A glutamate flanked by hydrophobic side chains stood out on the helical site of the target, an Antitoxin Xre/MbcA/ParS-like toxin-binding domain-containing protein from Actinomycetes. The binder was an antibody Fv, with heavy (HC) and light (LC) chains each numbered sequentially; residues without a chain label belong to the target. All structures were modelled, so every binding effect is a prediction, not a measurement.

Target: MPTAVTTGQHARTARMDVHEVAAVLVQGLGPTLVAAMTGSKDRKLPSKWAKPDGPRPSADFTRRLQLGHRVWVALSESESEHVARQWFLGGNPVLHEDTPITAIREDRGSEVIEAVESFLRGDPDV

Starting Fv: VH: QVQLQESGPGLVKPSQTLSLTCSFSGFSLNVSILGVGWIRQPSGKGLEWLAHINGKDETGYNPSLKSRLTISKDTSKNQVSLKITSVTAADTAVYFCAHVAVWLETFKYWGQGTLVTVSS VL: DIQMTQSTSSLSASVGDRVTITCRASQSIGYDLNWYQQKPGKAVKLLIYYASLLFSGVPSRFSGSGSGTDYTLTISSLQQEDFATYFCQQGSASPTTFGQGTKLEIK

Predicted structure:
Amino acid sequence: MPTAVTTGQHARTARMDVHEVAAVLVQGLGPTLVAAMTGSKDRKLPSKWAKPDGPRPSADFTRRLQLGHRVWVALSESESEHVARQWFLGGNPVLHEDTPITAIREDRGSEVIEAVESFLRGDPDV
Amino acid sequence: QVQLQESGPGLVKPSQTLSLTCSFSGFSLNVSILGVGWIRQPSGKGLEWLAHINGKDETGYNPSLKSRLTISKDTSKNQVSLKITSVTAADTAVYFCAHVAVWLETFKYWGQGTLVTVSS
Amino acid sequence: DIQMTQSTSSLSASVGDRVTITCRASQSIGYDLNWYQQKPGKAVKLLIYYASLLFSGVPSRFSGSGSGTDYTLTISSLQQEDFATYFCQQGSASPTTFGQGTKLEIK
Repeated sequence: MPTAVTTGQHARTARMDVHEVAAVLVQGLGPTLVAAMTGSKDRKLPSKWAKPDGPRPSADFTRRLQLGHRVWVALSESESEHVARQWFLGGNPVLHEDTPITAIREDRGSEVIEAVESFLRGDPDV
Repeated sequence: QVQLQESGPGLVKPSQTLSLTCSFSGFSLNVSILGVGWIRQPSGKGLEWLAHINGKDETGYNPSLKSRLTISKDTSKNQVSLKITSVTAADTAVYFCAHVAVWLETFKYWGQGTLVTVSS
Repeated sequence: DIQMTQSTSSLSASVGDRVTITCRASQSIGYDLNWYQQKPGKAVKLLIYYASLLFSGVPSRFSGSGSGTDYTLTISSLQQEDFATYFCQQGSASPTTFGQGTKLEIK
């Protein structure tokens, strides 16, 4: 049963090392989507971030990784990893038909959070 | 428009059970990520989170209150209730309920609060 | 429990001033930091969530910044209606906890 955001028993994004955050996202979304989500032009950089001794992401990359991870955990634990992945990939009417990948890259955090709440609430798609 | 309103007894004697009700409109507790939380504020002091409940009846309680708290909901009435047993003067406070985005631990909309005084 | 410290309990400023209120967490909370405004006799209002995101309907003169353990709320040009007490709150770990508050008094 997903209970990630309310129990304090699961790893929270804020307490995780950024390399652990990257590892979860690379496992769930793959390195290509993580690069797109962060805006990294180096397709190999997400896999390097995922390693404990890898390079540390910049502040902008870290912000996007942490938001992406928070959203990933909320979706995958409430629904499933398959649903979470499909949600990140699809155009979203709350995001003006942009994908969540694009919206996170563009630092549209309040829109992304509204879109997640709408999806988990079960709002109609209009 | 999301609105919440607390109701309570005003005055409670020590050792009794304090019962509070939050009545709300503009949202429903049939959705798992949304909830209602209770926060209190003793006079001239800070805010203390007490409990929350979400649409799947998942609950959280402040451990400092050591099982004196029970939160429950009545989805058909759009109400959430909080009980605090064995009250003392330390439980004198303004009690707030608030709409919670549980996955963010964020209290988005608050009621105006209701004062409860514990006095003999 | 994560303690949230607002080192200034009260401050005075004039309309038009830039005001900064600080908050420190006893351990890293990332971006899981919210700011609230409380006026006497009124419902508490959410201002900022996720450290820097402006809640719907909040004037743009309010902004939040910080990550990790140190956070600020900034009011860029203070207005008379901004007289209130301001609280930070962490959402990273249960129990969620609040700072002690900073009372902003307008001269």

That glutamate, Glu117, formed a salt bridge with HC Lys108 and a hydrogen bond with HC Trp103, both in CDR-H3. Across the site, Arg70 paired with LC Asp32.

The first trial put tryptophan in place of HC Leu104, a CDR-H3 residue resting against Ile113. The predicted effect on binding was strongly detrimental. No reliable pose emerged, so I could only suspect that the indole was too bulky for the space.

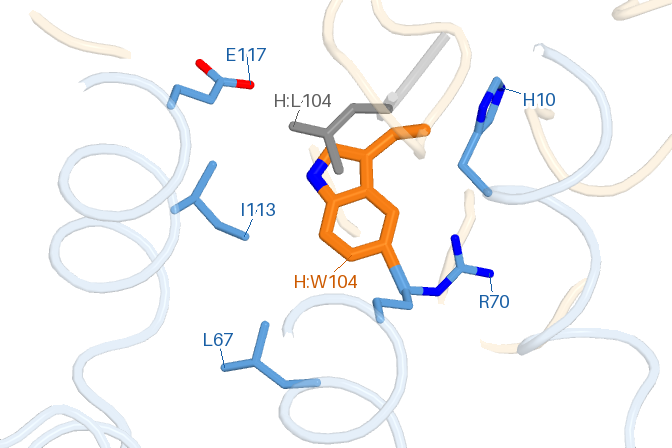
Tryptophan in place of HC Leu104 near Arg70 and Ile113, with the old side chain gray, the new one orange and target residues blue. In every panel, a dashed line is a polar contact in that particular model; the text counts only contacts that most of the models share.

Next came arginine in place of LC Ser92 in CDR-L3, whose backbone hydrogen-bonded to Arg12. In the model, this variant seemed to bind far less strongly than the running best. The arginine lay against Ala14 and bonded to its backbone, but the pose shifted, parting HC Trp103 from Ala74 and HC Ile33 from Glu117. Peripheral gains apparently came at the expense of central packing.

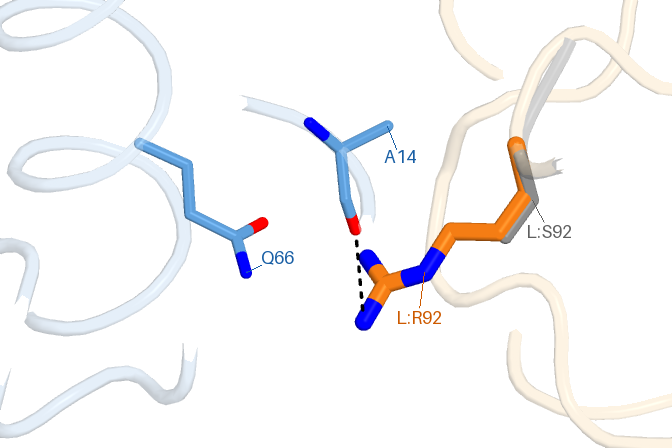
Arginine in place of LC Ser92 near Ala14 and Gln66, with the old binder laid onto the new pose.

Lysine was then tried in place of HC Trp103, which contacted Arg70, Ala74, Ile113, Val116 and Glu117. Under this variant, interaction was predicted to be heavily disfavoured. The binder could not be placed with confidence. Although lysine could in principle pair with Glu117, it probably could not replace a broad ring.

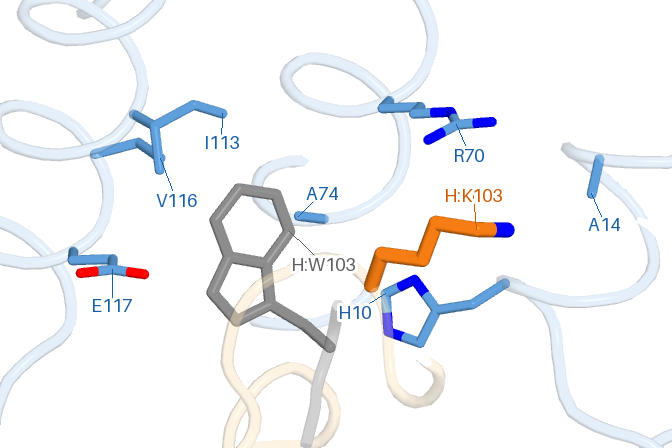
Lysine in place of HC Trp103, among Arg70, Ala74, Ile113 and Glu117.

A CDR-H3 trial combined serine in place of HC Ala101, tyrosine in place of HC Trp103 and leucine in place of HC Glu105. Beside the well-packed tryptophan, the alanine only grazed Glu117 and the glutamate had no steady partner. With these changes, binding was expected to be greatly improved, and all three entered the running best. In a shifted pose, HC Ser101 hydrogen-bonded to Glu117, and LC Tyr50 to the Gln66 backbone. HC Tyr103 kept most of the tryptophan's contacts, while HC Leu105 made no lasting ones. A hydroxyl beside a carboxylate was an attractive explanation, but no single change could be credited.

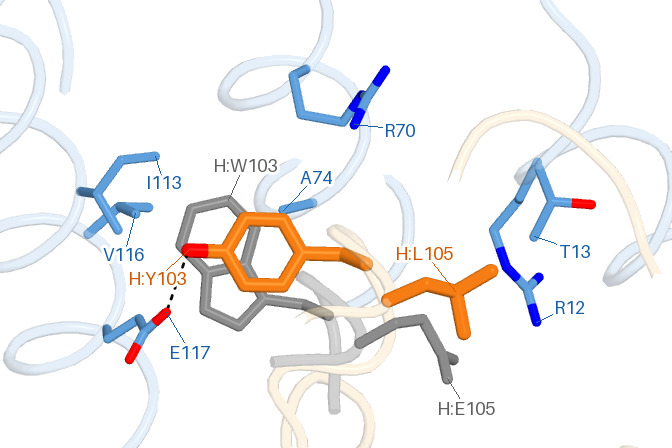
Tyrosine in place of HC Trp103 and leucine in place of HC Glu105, with Arg12, Arg70, Ile113 and Glu117.

On that background came leucine in place of HC Asp57, aspartate in place of HC Thr59 and tyrosine in place of HC Lys108. In CDR-H2, HC Asp57 had no stable contact and HC Thr59 brushed Thr3, Ala4 and Val5; the lysine paired with Glu117. The prediction flagged this set as probably much looser than the running best. No dependable pose was found. Losing the charge opposite Glu117 was a plausible cause, though not an isolated one.

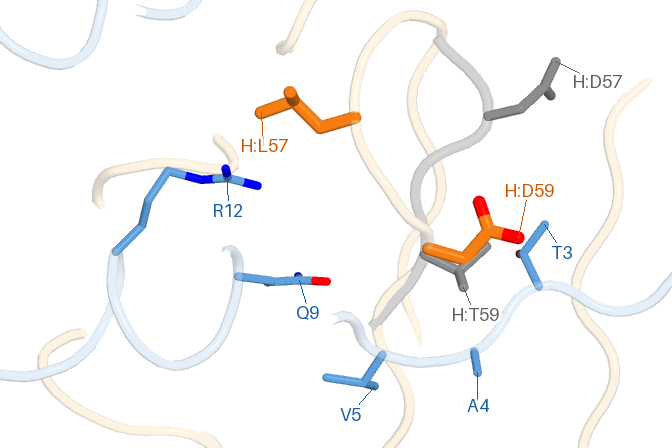
Aspartate in place of HC Thr59 and leucine in place of HC Asp57, laid onto the earlier pose near Thr3, Ala4 and Val5.

Another trial put threonine in place of HC Val31, alanine in place of HC Ser101 and isoleucine in place of HC Leu105. The CDR-H1 valine skimmed Leu120 and Arg121, the serine bonded to Glu117, and the leucine lacked a partner. The computed effect on binding was detrimental. The threonine behaved like the valine and the isoleucine reached His10, but the bonds from HC Ser101 to Glu117 and LC Tyr50 to Gln66 were gone. Those losses may have outweighed new LC contacts with Ala59, Thr62 and Ser110.

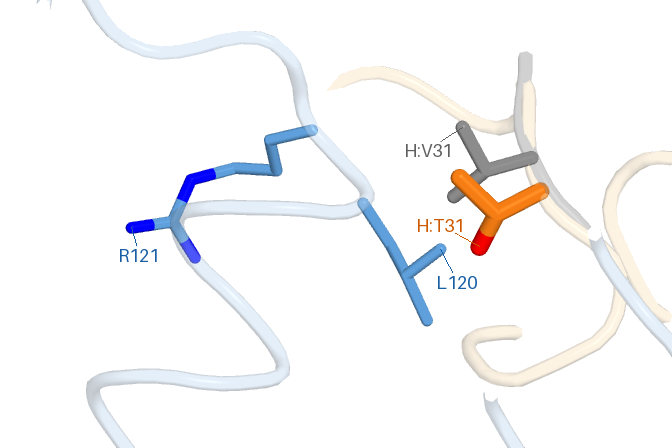
Threonine in place of HC Val31, beside Leu120 and Arg121.

Asparagine was put in place of HC Leu104, which by then touched both Arg70 and Ile113. This variant appeared, as modelled, to bind much more weakly than the running best. It gave no trustworthy pose, but a short polar amide presumably suited the hydrocarbon of those side chains poorly.

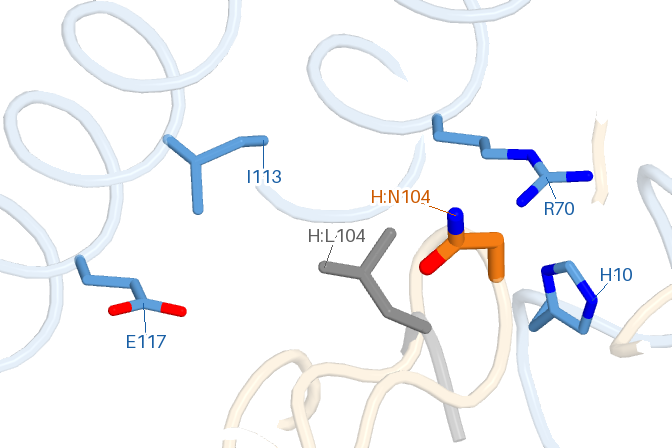
Asparagine in place of HC Leu104, near Arg70 and Ile113.

Aspartate in place of HC Thr59, the residue brushing Thr3 to Val5, was then tried alone. Interaction was predicted to be disfavoured. The aspartate held no steady contact, and so small a difference did not readily explain the result. The drop was milder than in the earlier combination, suggesting that the changes at HC 57 or HC 108 had added to that loss.

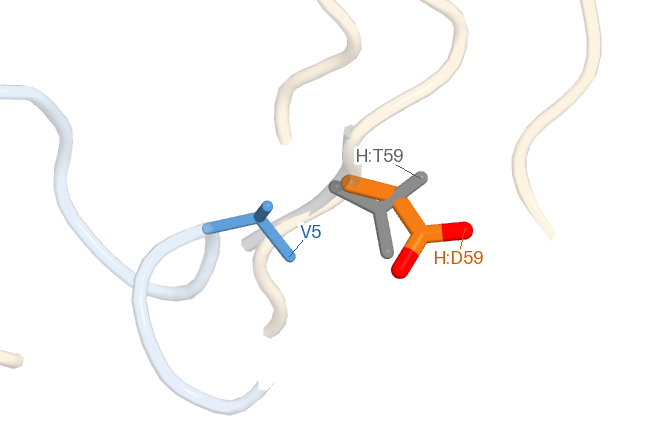
Aspartate in place of HC Thr59 near Val5, with the old binder laid onto the new pose.

Then came histidine in place of HC Tyr61, tyrosine in place of HC Ser101 and tyrosine in place of LC Leu54. The old residues respectively had no regular contact, bonded to Glu117 and grazed Ser110. With these changes, binding was expected to be severely compromised. The model settled on no clear pose. A ring at HC 101 might have crowded Glu117, though the other changes could not be excluded.

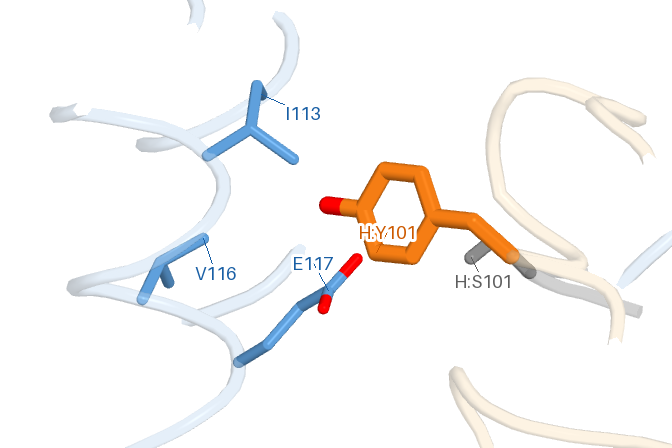
Tyrosine in place of HC Ser101, near Ile113, Val116 and Glu117.

The next trial put glycine in place of the unengaged HC Asp57, threonine in place of HC Ser101 beside Glu117, and asparagine in place of LC Tyr31, which lay against Arg63 and Gln66 from CDR-L1. The prediction flagged it as probably far looser than the running best. The pose moved, the threonine scarcely reached Glu117 despite its hydroxyl, and the asparagine lost the tyrosine's packing. HC Ser32 also gave up a hydrogen bond to Ser78. Any of these could have contributed.

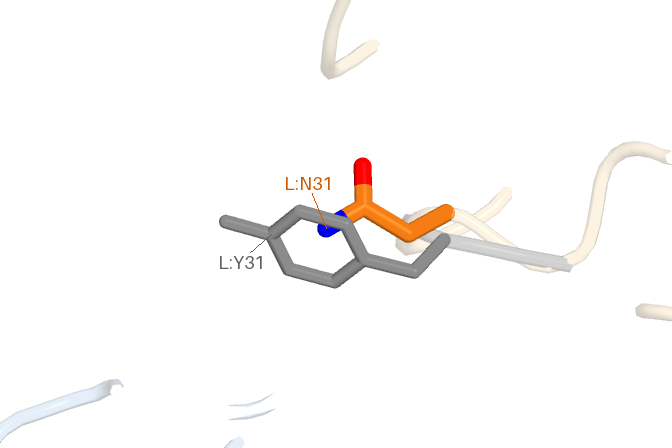
Asparagine in place of LC Tyr31, with the old binder laid onto the new pose and no target residue near enough to draw.

Tryptophan was then put in place of HC Tyr103, which contacted Arg70, Ala74, Ile113 and Glu117. The predicted effect on binding was favourable, and this became the running best. The residue kept its backbone bond to Arg70 and its bond to Glu117, while also reaching His10, Val71 and Val116. HC His52 engaged Thr7, and HC Leu34 met Glu117. The larger ring probably filled the space between the helices better, implying that the earlier gain had come despite the tyrosine.

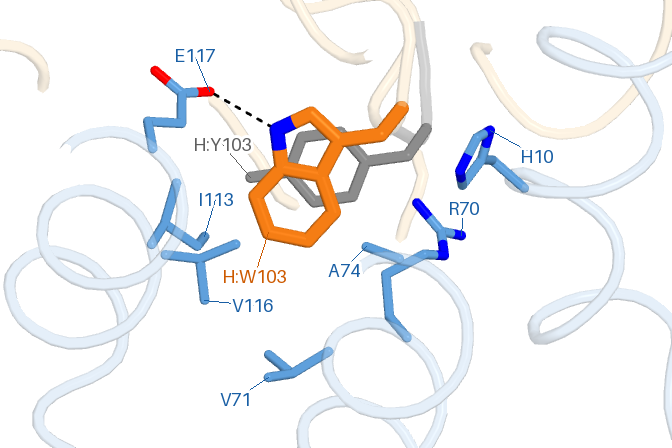
Tryptophan in place of HC Tyr103, among His10, Arg70, Val71, Val116 and Glu117.

Aspartate followed in place of HC Glu58, a CDR-H2 residue hydrogen-bonded to Thr6. This variant seemed, in the model, to bind about as strongly as the running best, and was not kept. The shorter side chain lost Thr6, and HC His52 and HC Leu105 lost Thr7, suggesting that these contacts contributed little.

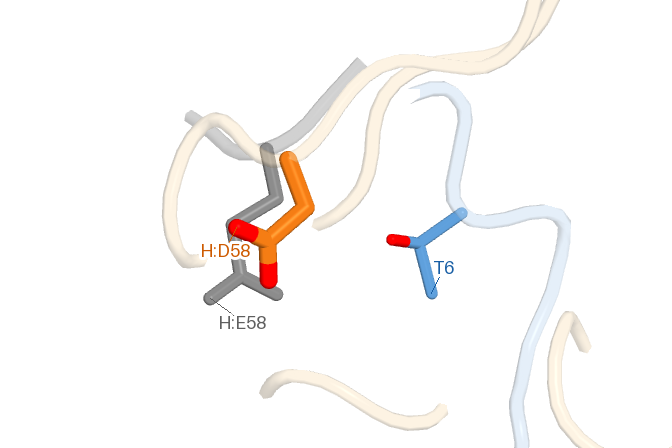
Aspartate in place of HC Glu58, beside Thr6.

Threonine in place of HC Gly60 was combined with threonine in place of LC Tyr31 and asparagine in place of LC Leu53. The glycine had no steady contact, the tyrosine covered Arg63 and Gln66, and the CDR-L2 leucine sat on Gly109 and Ser110. Under this variant, interaction was predicted to be strongly disfavoured. The asparagine retained Gly109 and bonded to the Ser110 backbone, but LC Thr31 merely brushed Gln66, HC Thr60 found no partner, and HC bonds to Ser78 and Thr7 disappeared. Lost aromatic packing was again a suspect, without being isolated.

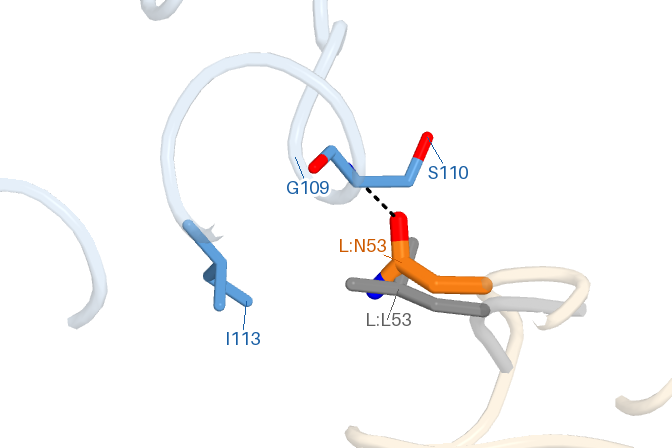
Asparagine in place of LC Leu53, near Gly109, Ser110 and Ile113.

Glutamate was tried in place of HC Leu104, against Arg70 and Ile113. With this change, binding was expected to be badly compromised. Instead of pairing with Arg70, the glutamate lay against Thr7 and His10 in a shifted pose, and HC Trp103 exchanged His10 for Leu67. The leucine's niche probably could not accommodate a charge, even beside an arginine.

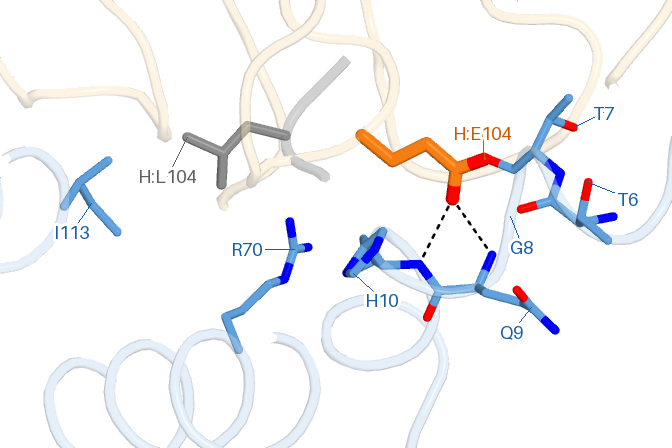
Glutamate in place of HC Leu104, with Thr7, His10, Arg70 and Ile113.

Leucine in place of HC Trp103 came with phenylalanine in place of HC Leu104 and asparagine in place of LC Ser28. The old HC pair shared Arg70 and Ile113, while the serine had no settled contact. The prediction flagged this set as probably much looser than the running best. The phenylalanine preserved its predecessor's contacts and the asparagine grazed Ala14, but HC Leu103 kept only Ala74. Losing the indole's packing and hydrogen bonding seemed the likeliest cause, though the changes were not separated.

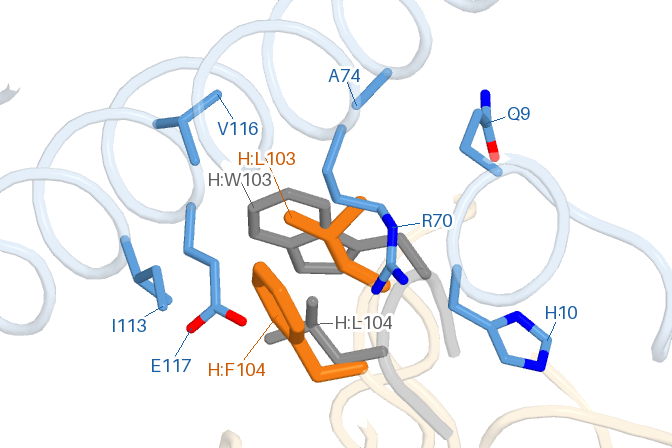
Leucine in place of HC Trp103 and phenylalanine in place of HC Leu104, near Arg70, Ala74, Ile113 and Glu117.

The best design overall differed from the start only by serine in place of HC Ala101 and leucine in place of HC Glu105. It had a confidently modelled interface and was predicted to bind far better.

Final Fv: VH: QVQLQESGPGLVKPSQTLSLTCSFSGFSLNVSILGVGWIRQPSGKGLEWLAHINGKDETGYNPSLKSRLTISKDTSKNQVSLKITSVTAADTAVYFCAHVSVWLLTFKYWGQGTLVTVSS VL: DIQMTQSTSSLSASVGDRVTITCRASQSIGYDLNWYQQKPGKAVKLLIYYASLLFSGVPSRFSGSGSGTDYTLTISSLQQEDFATYFCQQGSASPTTFGQGTKLEIK

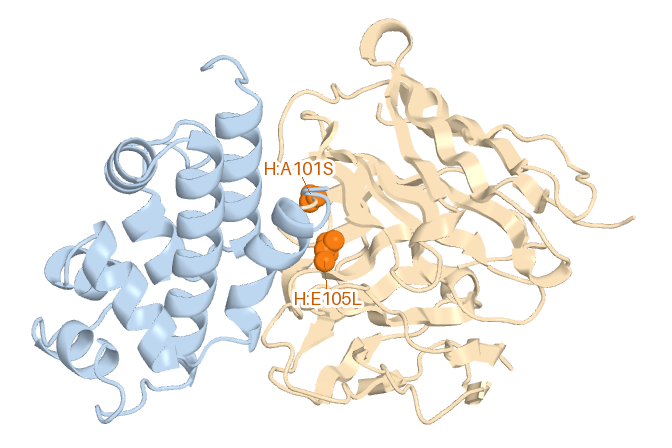
The whole final complex, target pale blue and binder pale orange, with HC Ser101 and HC Leu105 as orange spheres.

The predictions favoured a CDR-H3 that covered the surface between Arg70, Ile113 and Glu117. That meant a large aromatic at HC 103, preferably tryptophan, and leucine at HC 104. They also favoured serine at HC 101, bonding to Glu117, together with leucine at HC 105. HC Lys108 opposite Glu117 and LC Tyr31 over Arg63 and Gln66 looked worth keeping, although both were changed only in combinations; the LC Asp32 salt bridge to Arg70 went untested. The predictions argued against polar, charged or very bulky residues at HC 104, non-aromatic ones at HC 103, aspartate at HC 59 and arginine at LC 92, where new contacts at the rim did not make up for a disturbed centre.